The target was a CENP-V/GFA domain-containing protein from leotiomyceta.

Target sequence: MEEPVIYYGSCLCGGITYTLTGEPEQVVACYCSHCQKNAGSKYQIFAKYPSSSIDIEDPSDSMRYYTITKGTESGLPKEKHFCGNCGCTLWTVPWKHGGDIKLVRTSLIENGLAHFKPKAEIHKGQWTSDAL

Starting nanobody, numbered sequentially along the chain: EVQLVESGGGLVQPGGSLRLSCTASGMIFIDPVLGWYRQAPGNQRELAATIFPDGTTIYADSVKGRFTISRDKNTVYLQMNSLKPEDTAVYYCHLRDQSNRRYPPGYWGQGTQVTVSS

Predicted starting complex, target first:
């Protein structure tokens, strides 16, 4: 009998924790302006998971969201979910699939940056001025 | 208890039209965001159209120019013209309560089948 792998993650303050069951569908480095702002960096690494694979514990009801309706690649809205206590962004949820997919920030997952190495880069031209 | 009831699905020839409707009952929402999603066999569920309280609409590229979403209070409509076999799917009504702090913030209908068959 084989058990699926489980990964653990949390926001900065630890008030929101979650588990991810199994491997992600995709790991991507995204250079779009929304990811740059959310990460405070040139890019954001996210792991694409079905929402059904994510179990969330938020006993203090700290999670908040912000809906992004303009400037999205798909032309469709998406939400960022974040901890209202510490401000840490957990994931982006595109409306395209009715909330069935979460784009999970890998830096919040235990050992996540080492384990979830991106095999794809998207929107790299949006930021790639070599004048840096 | 919130219930969303869809109607208007059915079988139609390519190039034909259907009008879906969905009424929310059980609670009054002040500023709901209403929408239609669809799921074809073997595919992920996808947004087709959304209408915001201020009347702003958003459409998936695959339906732009052919589908029109509209609303009257807590009833949402989807006028589907120039239907193609690719539009065959179960269509779900969705109501999003913008006061909800946690995802997923909303309610789903049971779905209505639309079949476009040549």
């Amino acid at each position: 009998m084989e058990e699926p792998v489980i990964y653990y993650g949390s926001c900065l303050c630890g008030g929101i924790t979650y588990t991810l069951t199994g491997e992600p569908e995709q790991v991507v480095a995204c250079y779009c302006s929304h990811c740059q702002k959310n990460a405070g960096s040139k890019y954001q690494i996210f792991a694409k998971y079905p929402s059904s694979s994510i179990d969330i514990e938020d006993p203090s009801d700290s999670m908040r969201y912000y809906t992004i309706t303009k400037g999205t690649e798909s032309g469709l809205p998406k939400e960022k979910h974040f901890c209202g206590n510490c401000g840490c962004t957990l994931w982006t949820v595109p409306w395209k699939h009715g909330g069935d997919i979460k784009l999970v920030r890998t830096s919040l997952i235990e050992n996540g940056l080492a384990h979830f190495k991106p095999k794809a880069e998207i929107h790299k031209g949006q930021w790639t001025s070599d004048a840096l | 208890e919130v219930q969303l009831v869809e109607s208007g699905g059915g079988l139609v020839q390519p190039g034909g039209s259907l009008r879906l409707s969905c009424t929310a009952s059980g609670m009054i929402f002040i500023d709901p965001v209403l929408g239609w999603y669809r799921q074809a066999p073997g595919n992920q569920r996808e947004l087709a159209a959304t209408i915001f309280p201020d009347g702003t609409t958003i459409y998936a590229d695959s339906v732009k120019g052919r589908f029109t979403i509209s609303r009257d209070k807590n009833t949402v409509y989807l006028q589907m013209n120039s239907l193609k076999p690719e539009d065959t799917a179960v269509y779900y009504c969705h109501l999003r309560d913008q006061s909800n702090r946690r995802y997923p913030p909303g309610y789903w209908g049971q779905g209505t089948q639309v079949t476009v068959s040549s």

All structures and binding outcomes here came from computation, not measurement.

The first mutant combined F52L and I58F in the binder's CDR2, and the pair seemed to help predicted binding. F52 had rested against the target's T69 and W95, and the smaller leucine kept only W95. The new F58 took over T69 while retaining the isoleucine's contact with P77, a proline whose ring makes a good partner for an aromatic face. The framework's Y37 also gained a hydrogen bond to the backbone of target W95. Both substitutions went into the template, the best design so far.

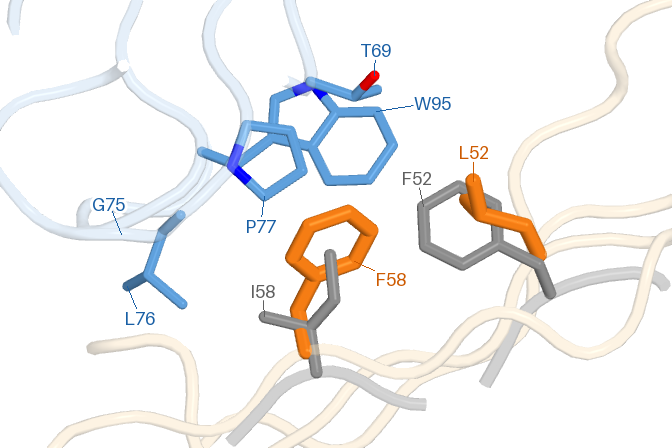
I58F and F52L beside target T69, P77 and W95, with old side chains gray, new ones orange and target residues blue. Dashes in these pictures mark polar contacts in a single prediction; the text goes by what most predictions agree on, which may be fewer bonds.

Following F58L and, in CDR3, Y103R, predicted affinity turned out lower. Leucine still met the target's P77 but no longer reached T69. Y103 had hydrogen-bonded to target E79 and lain against H81, whereas arginine only grazed Y65 and H81, forming no salt bridge with the glutamate. Either lost ring could have mattered, and the template stayed.

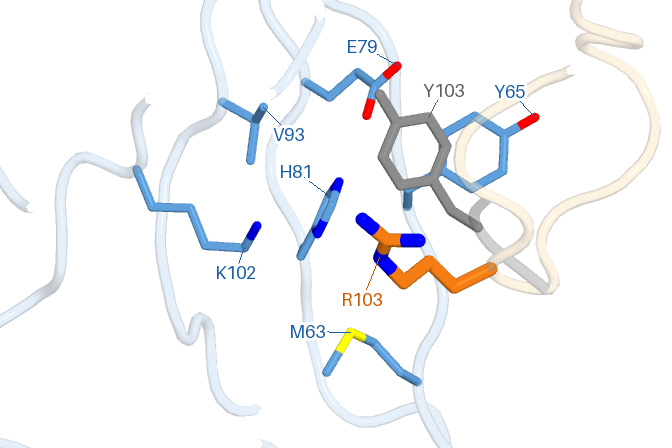
Y103R near target Y65, E79 and H81.

With F58Y and the CDR3 substitution R101V, affinity was expected to decrease. Tyrosine held the target's P77 but let go of T69. R101 had leaned on target R64 despite their shared positive charge, and the short valine scarcely reached it. Removing a like charge was not enough to benefit this mutant, which was dropped.

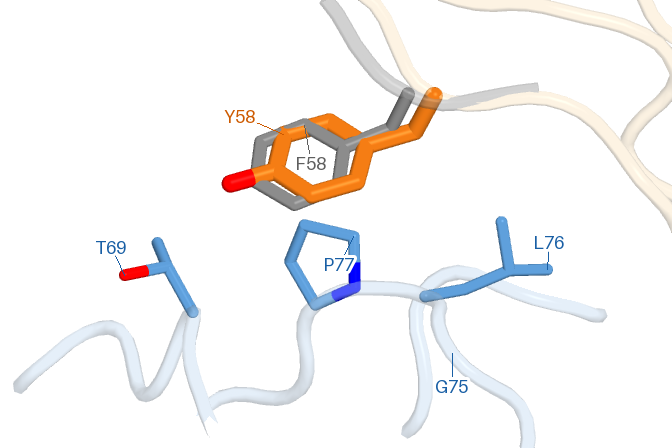
F58Y near target T69, L76 and P77.

After Y59N in CDR2 and N100P in CDR3, modelled binding remained comparable. Both positions made only glancing contacts before and after, 59 with the target's L76 and 100 around Y65. The binder's S99 picked up a backbone hydrogen bond to Y65, but the template was left as it was.

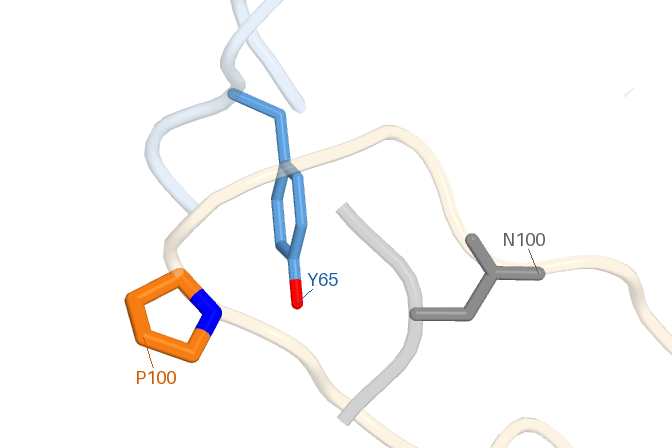
N100P near target Y65, with the old binder laid onto the new pose.

P105I, alone in CDR3, appeared to help binding in the model. Neither proline nor isoleucine made steady contact with the target. However, the neighboring P104 settled against target Y65, while the binder's Y103 left H81. Releasing proline's backbone constraint may have let the loop sit differently, though the contacts did not fully explain the gain. This became the template.

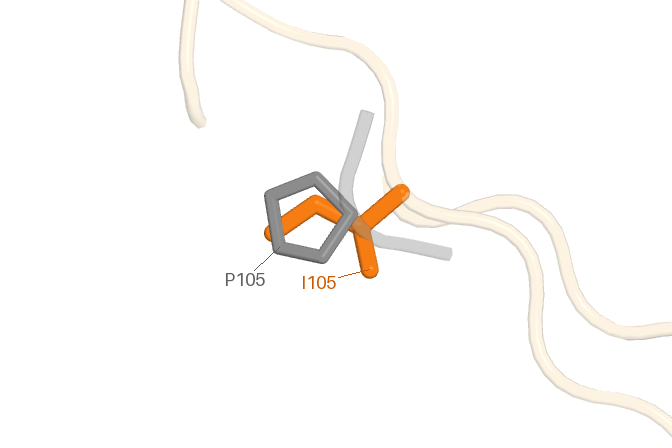
P105I, with no target residue close enough to be drawn.

Computed affinity following R102S and Y103E in CDR3 came out about the same. Serine gave up the arginine's salt bridge to target D61, and glutamate lost the tyrosine's faint touch on Y65. Neither new residue had a steady partner, suggesting that this stretch contributed little in that pose. Neither was adopted.

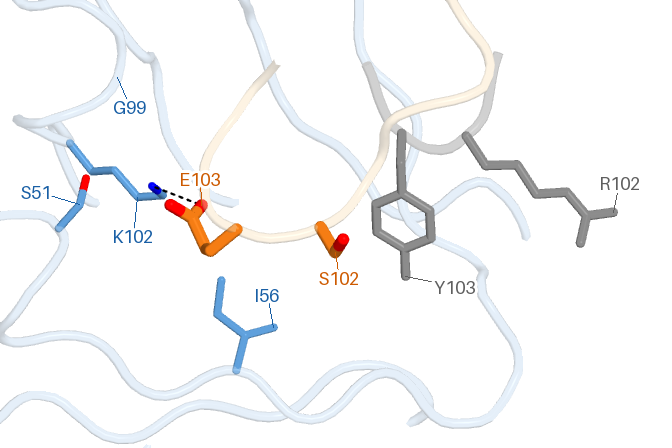
R102S and Y103E with target S51, I56, G99 and K102, the old binder laid onto the new pose.

Given L52Y in CDR2 and Q98E in CDR3, the model expected affinity to fall. Tyrosine added the target's T69 to the contact with W95. Q98 had hydrogen-bonded to target T67 and, through backbone, to Y65, and glutamate kept neither bond. A negative charge near the target's E79 may have been unwelcome, though the bulkier residue at 52 could share the blame. The template stood.

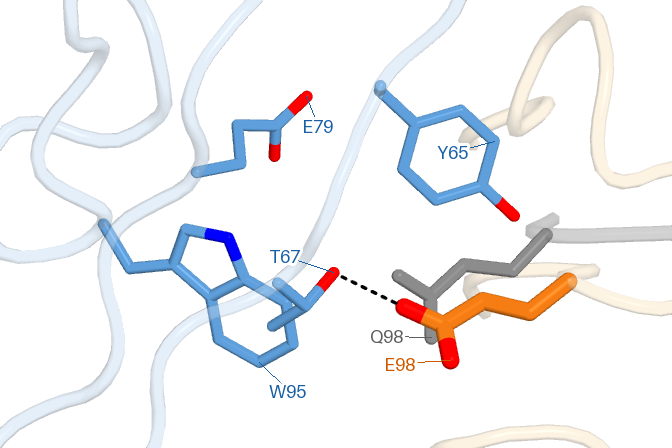
Q98E among target Y65, T67, E79 and W95.

Predicted binding after R96Y and Y103H, both in CDR3, stayed level. Tyrosine replaced the arginine's salt bridge to target E79 with a hydrogen bond and still lay against W95, while histidine found a hydrogen bond to D61. A neutral donor could apparently serve E79 in this setting, but the pair was not carried forward.

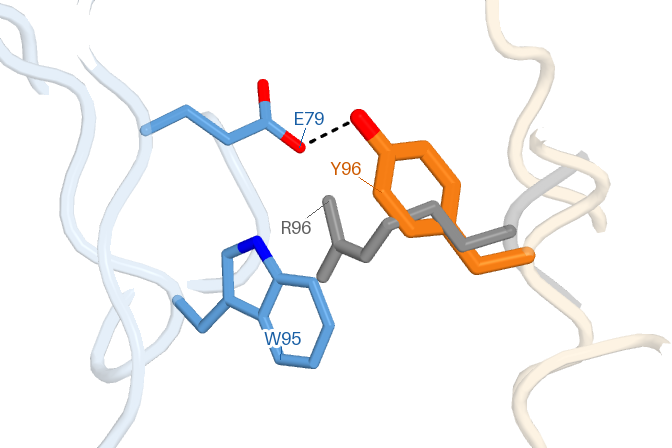
R96Y beside target E79 and W95.

Q98Y with R102S, again in CDR3, seemed to favor binding in the prediction. Y98 kept the backbone hydrogen bond to target Y65 and gave up the bond to T67. In exchange it nestled among Y65, E79 and W95 and hydrogen-bonded to the last two, a good use of an aromatic ring with a polar tip. S102 traded the D61 salt bridge for hydrogen bonds to target R64 and the backbones of D61 and M63, plausibly because a small side chain let the loop draw close. The binder's Y37, E46 and H94 also gained contacts along the target's K96–G98 loop. Both substitutions entered the template, their separate contributions unresolved.

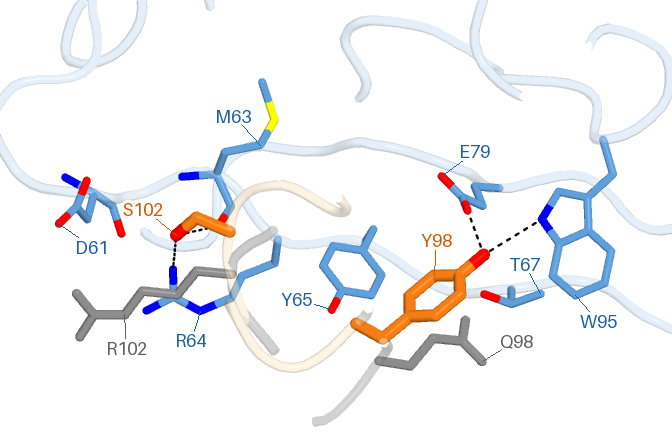
Q98Y and R102S with target D61, M63, R64, Y65, E79 and W95.

F58Y was then tried alone in CDR2, and predicted affinity turned out essentially unchanged. As before, tyrosine kept the target's P77 and lost T69, so that contact looked dispensable. This hinted that R101V had caused the earlier decline, albeit on a different template. F58 stayed.

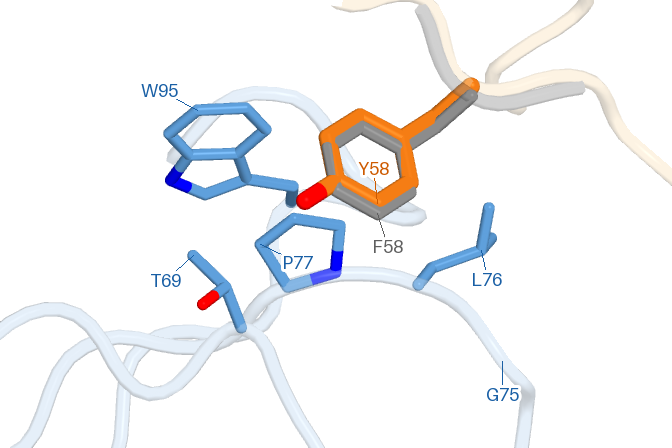
F58Y with target T69, L76, P77 and W95.

With Y98L and R101P in CDR3, affinity was expected to drop sharply. Leucine, having neither ring nor hydroxyl, lost the tyrosine's hydrogen bonds and merely brushed the target's Y65 and T67. Proline hardly reached target R64 and may also have constrained the loop. The recently gained contacts of binder Y37, E46 and H94 disappeared too, and the mutant was set aside.

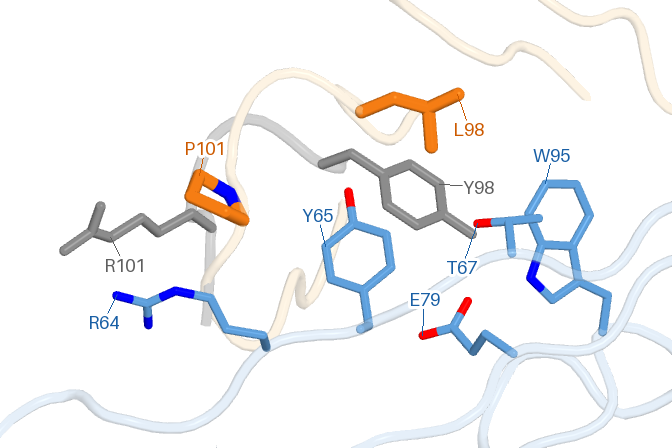
Y98L and R101P near target R64, Y65, E79 and W95.

Modelled binding deteriorated after the CDR3 substitutions Y98E and S102R. Glutamate held on to the target's Y65 and bonded to T67, but lost E79 and W95. Arginine restored the D61 salt bridge at the price of the serine's hydrogen bonds, and brought positive charge next to target R64. The salt bridge apparently could not repay those losses, so Y98 and S102 remained.

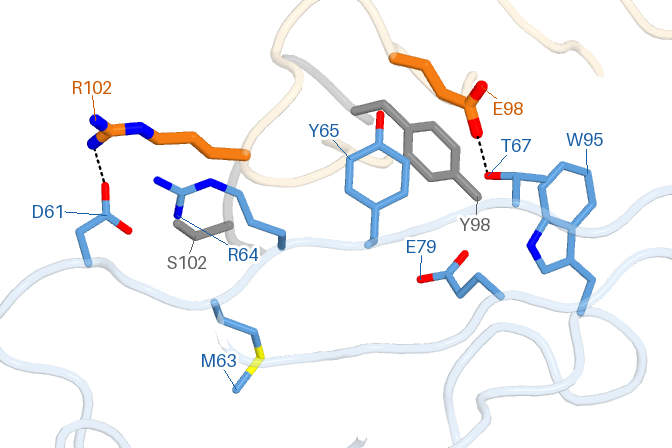
S102R and Y98E with target D61, R64, Y65, T67, E79 and W95.

L52W in CDR2 and R101K in CDR3 together seemed to hurt predicted binding badly. Tryptophan extended from the target's W95 to T67 and T69, and lysine sat against R64 much as arginine had. The contacts did not explain so large a loss. Crowding at 52 or a need for arginine's flat guanidinium group at 101 were both possible, and the template was kept.

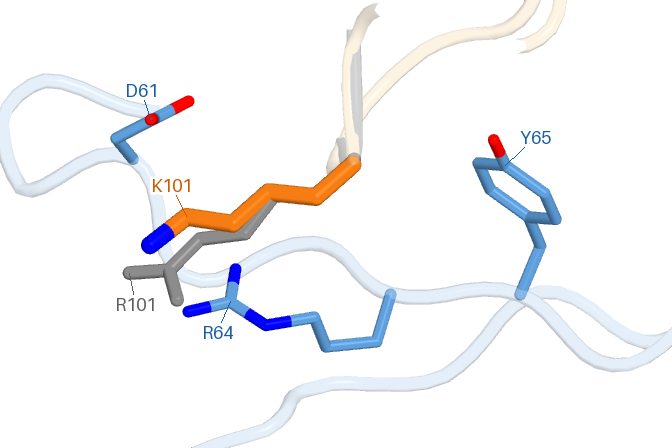
R101K near target D61, R64 and Y65.

Following R101M and Y103K in CDR3, computed affinity came out far lower. Methionine preserved contact with target R64 without the like charge. In this template, though, Y103 lay against the target's I56, D58 and M63 and hydrogen-bonded to D58, and lysine exchanged all that for a salt bridge to D61. The framework's R45 also lost its salt bridge to target D100. Vacating a partly hydrophobic patch may have been costly, and the pair was discarded.

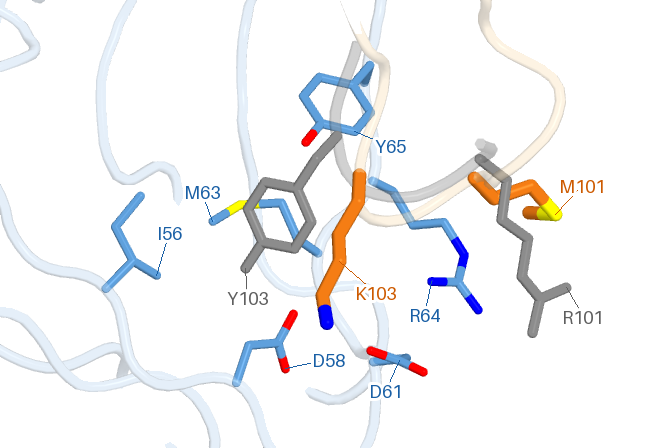
Y103K and R101M with target I56, D58, D61, M63 and R64.

With R96E and Y103L in CDR3, the model anticipated a steep decrease in affinity. Glutamate turned the salt bridge with target E79 into a meeting of negative charges. Leucine kept M63 but shifted toward the target's Y65 and H81, abandoning I56 and D58. Repulsion and the lost hydrogen bond were both plausible causes, and the template held.

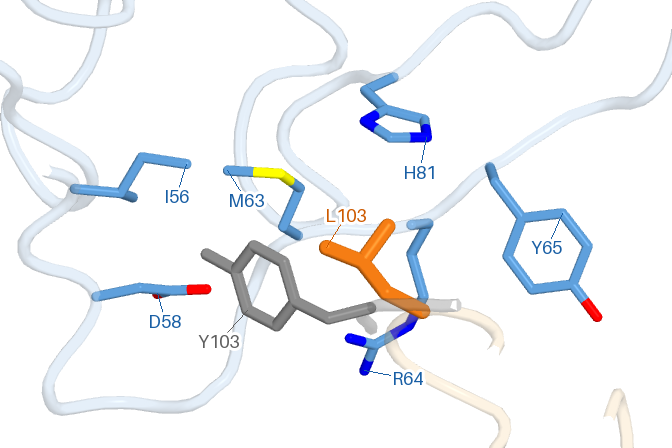
Y103L among target I56, D58, M63, Y65 and H81.

After T50V alone in CDR2, predicted binding remained much the same. Valine is close to threonine in shape and rested on the target's W95 just as it had, so the hydroxyl seemed unnecessary. T50 was retained.

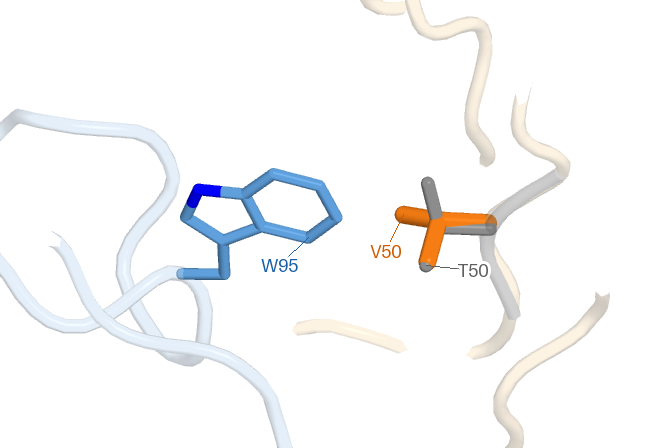
T50V beside target W95.

F58G in CDR2 with Y103L in CDR3 appeared to weaken modelled binding greatly. Glycine left no side chain to cover the target's T69 and P77. Leucine again lost I56 and D58, touching M63 and H81 instead, and the binder's H94 came away from target G98. With two aromatic rings removed at once, the damage could not be assigned to either, and neither change was kept.

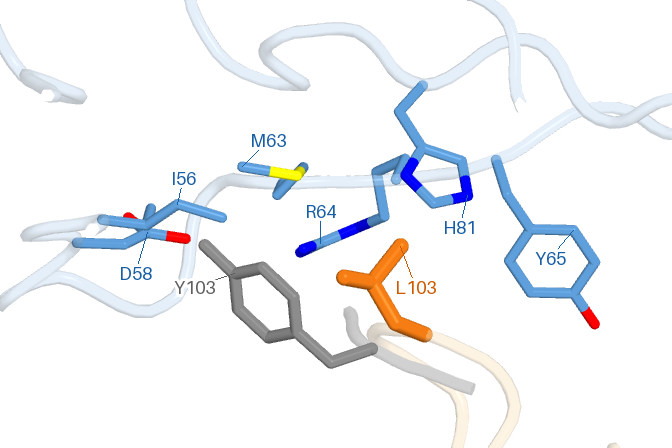
Y103L with target I56, D58, M63, Y65 and H81.

The best design overall carried F52L, I58F, Q98Y, R102S and P105I. It was predicted to bind far better than the starting nanobody, with a confidently modelled interface.

Final sequence: EVQLVESGGGLVQPGGSLRLSCTASGMIFIDPVLGWYRQAPGNQRELAATILPDGTTFYADSVKGRFTISRDKNTVYLQMNSLKPEDTAVYYCHLRDYSNRSYPIGYWGQGTQVTVSS

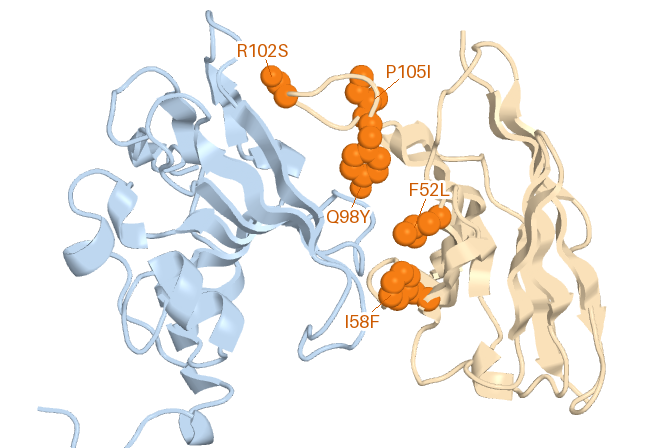
The final complex, with the target pale blue, the binder pale orange and side chains that differ from the start as orange spheres.

The predictions favored a binder that surrounded the target's W95, using V33, T50, L52 and Y98, and held the following loop through framework residues Y37, R45, E46, L47 and W108. In CDR2 they favored phenylalanine or tyrosine at 58 over the target's P77, leucine at 52, and threonine or valine at 50. In CDR3 they favored a hydrogen-bond donor at 96 facing target E79, tyrosine at 98 linking Y65, E79 and W95, and isoleucine over proline at 105. The best loop also had a small serine at 102 and a tyrosine at 103, which seemed to matter more once it lay against the target's I56, D58 and M63.

The predictions argued against acidic residues at 96 or 98 near the target's E79, large aromatics at 52, glycine at 58, and giving up close packing and hydrogen bonds for a salt bridge to target D61. Every mutant that replaced the binder's R101 also fared worse, despite that residue's like-charged neighbor. These warnings all came from paired substitutions, so they apply more firmly to the combinations than to any one residue.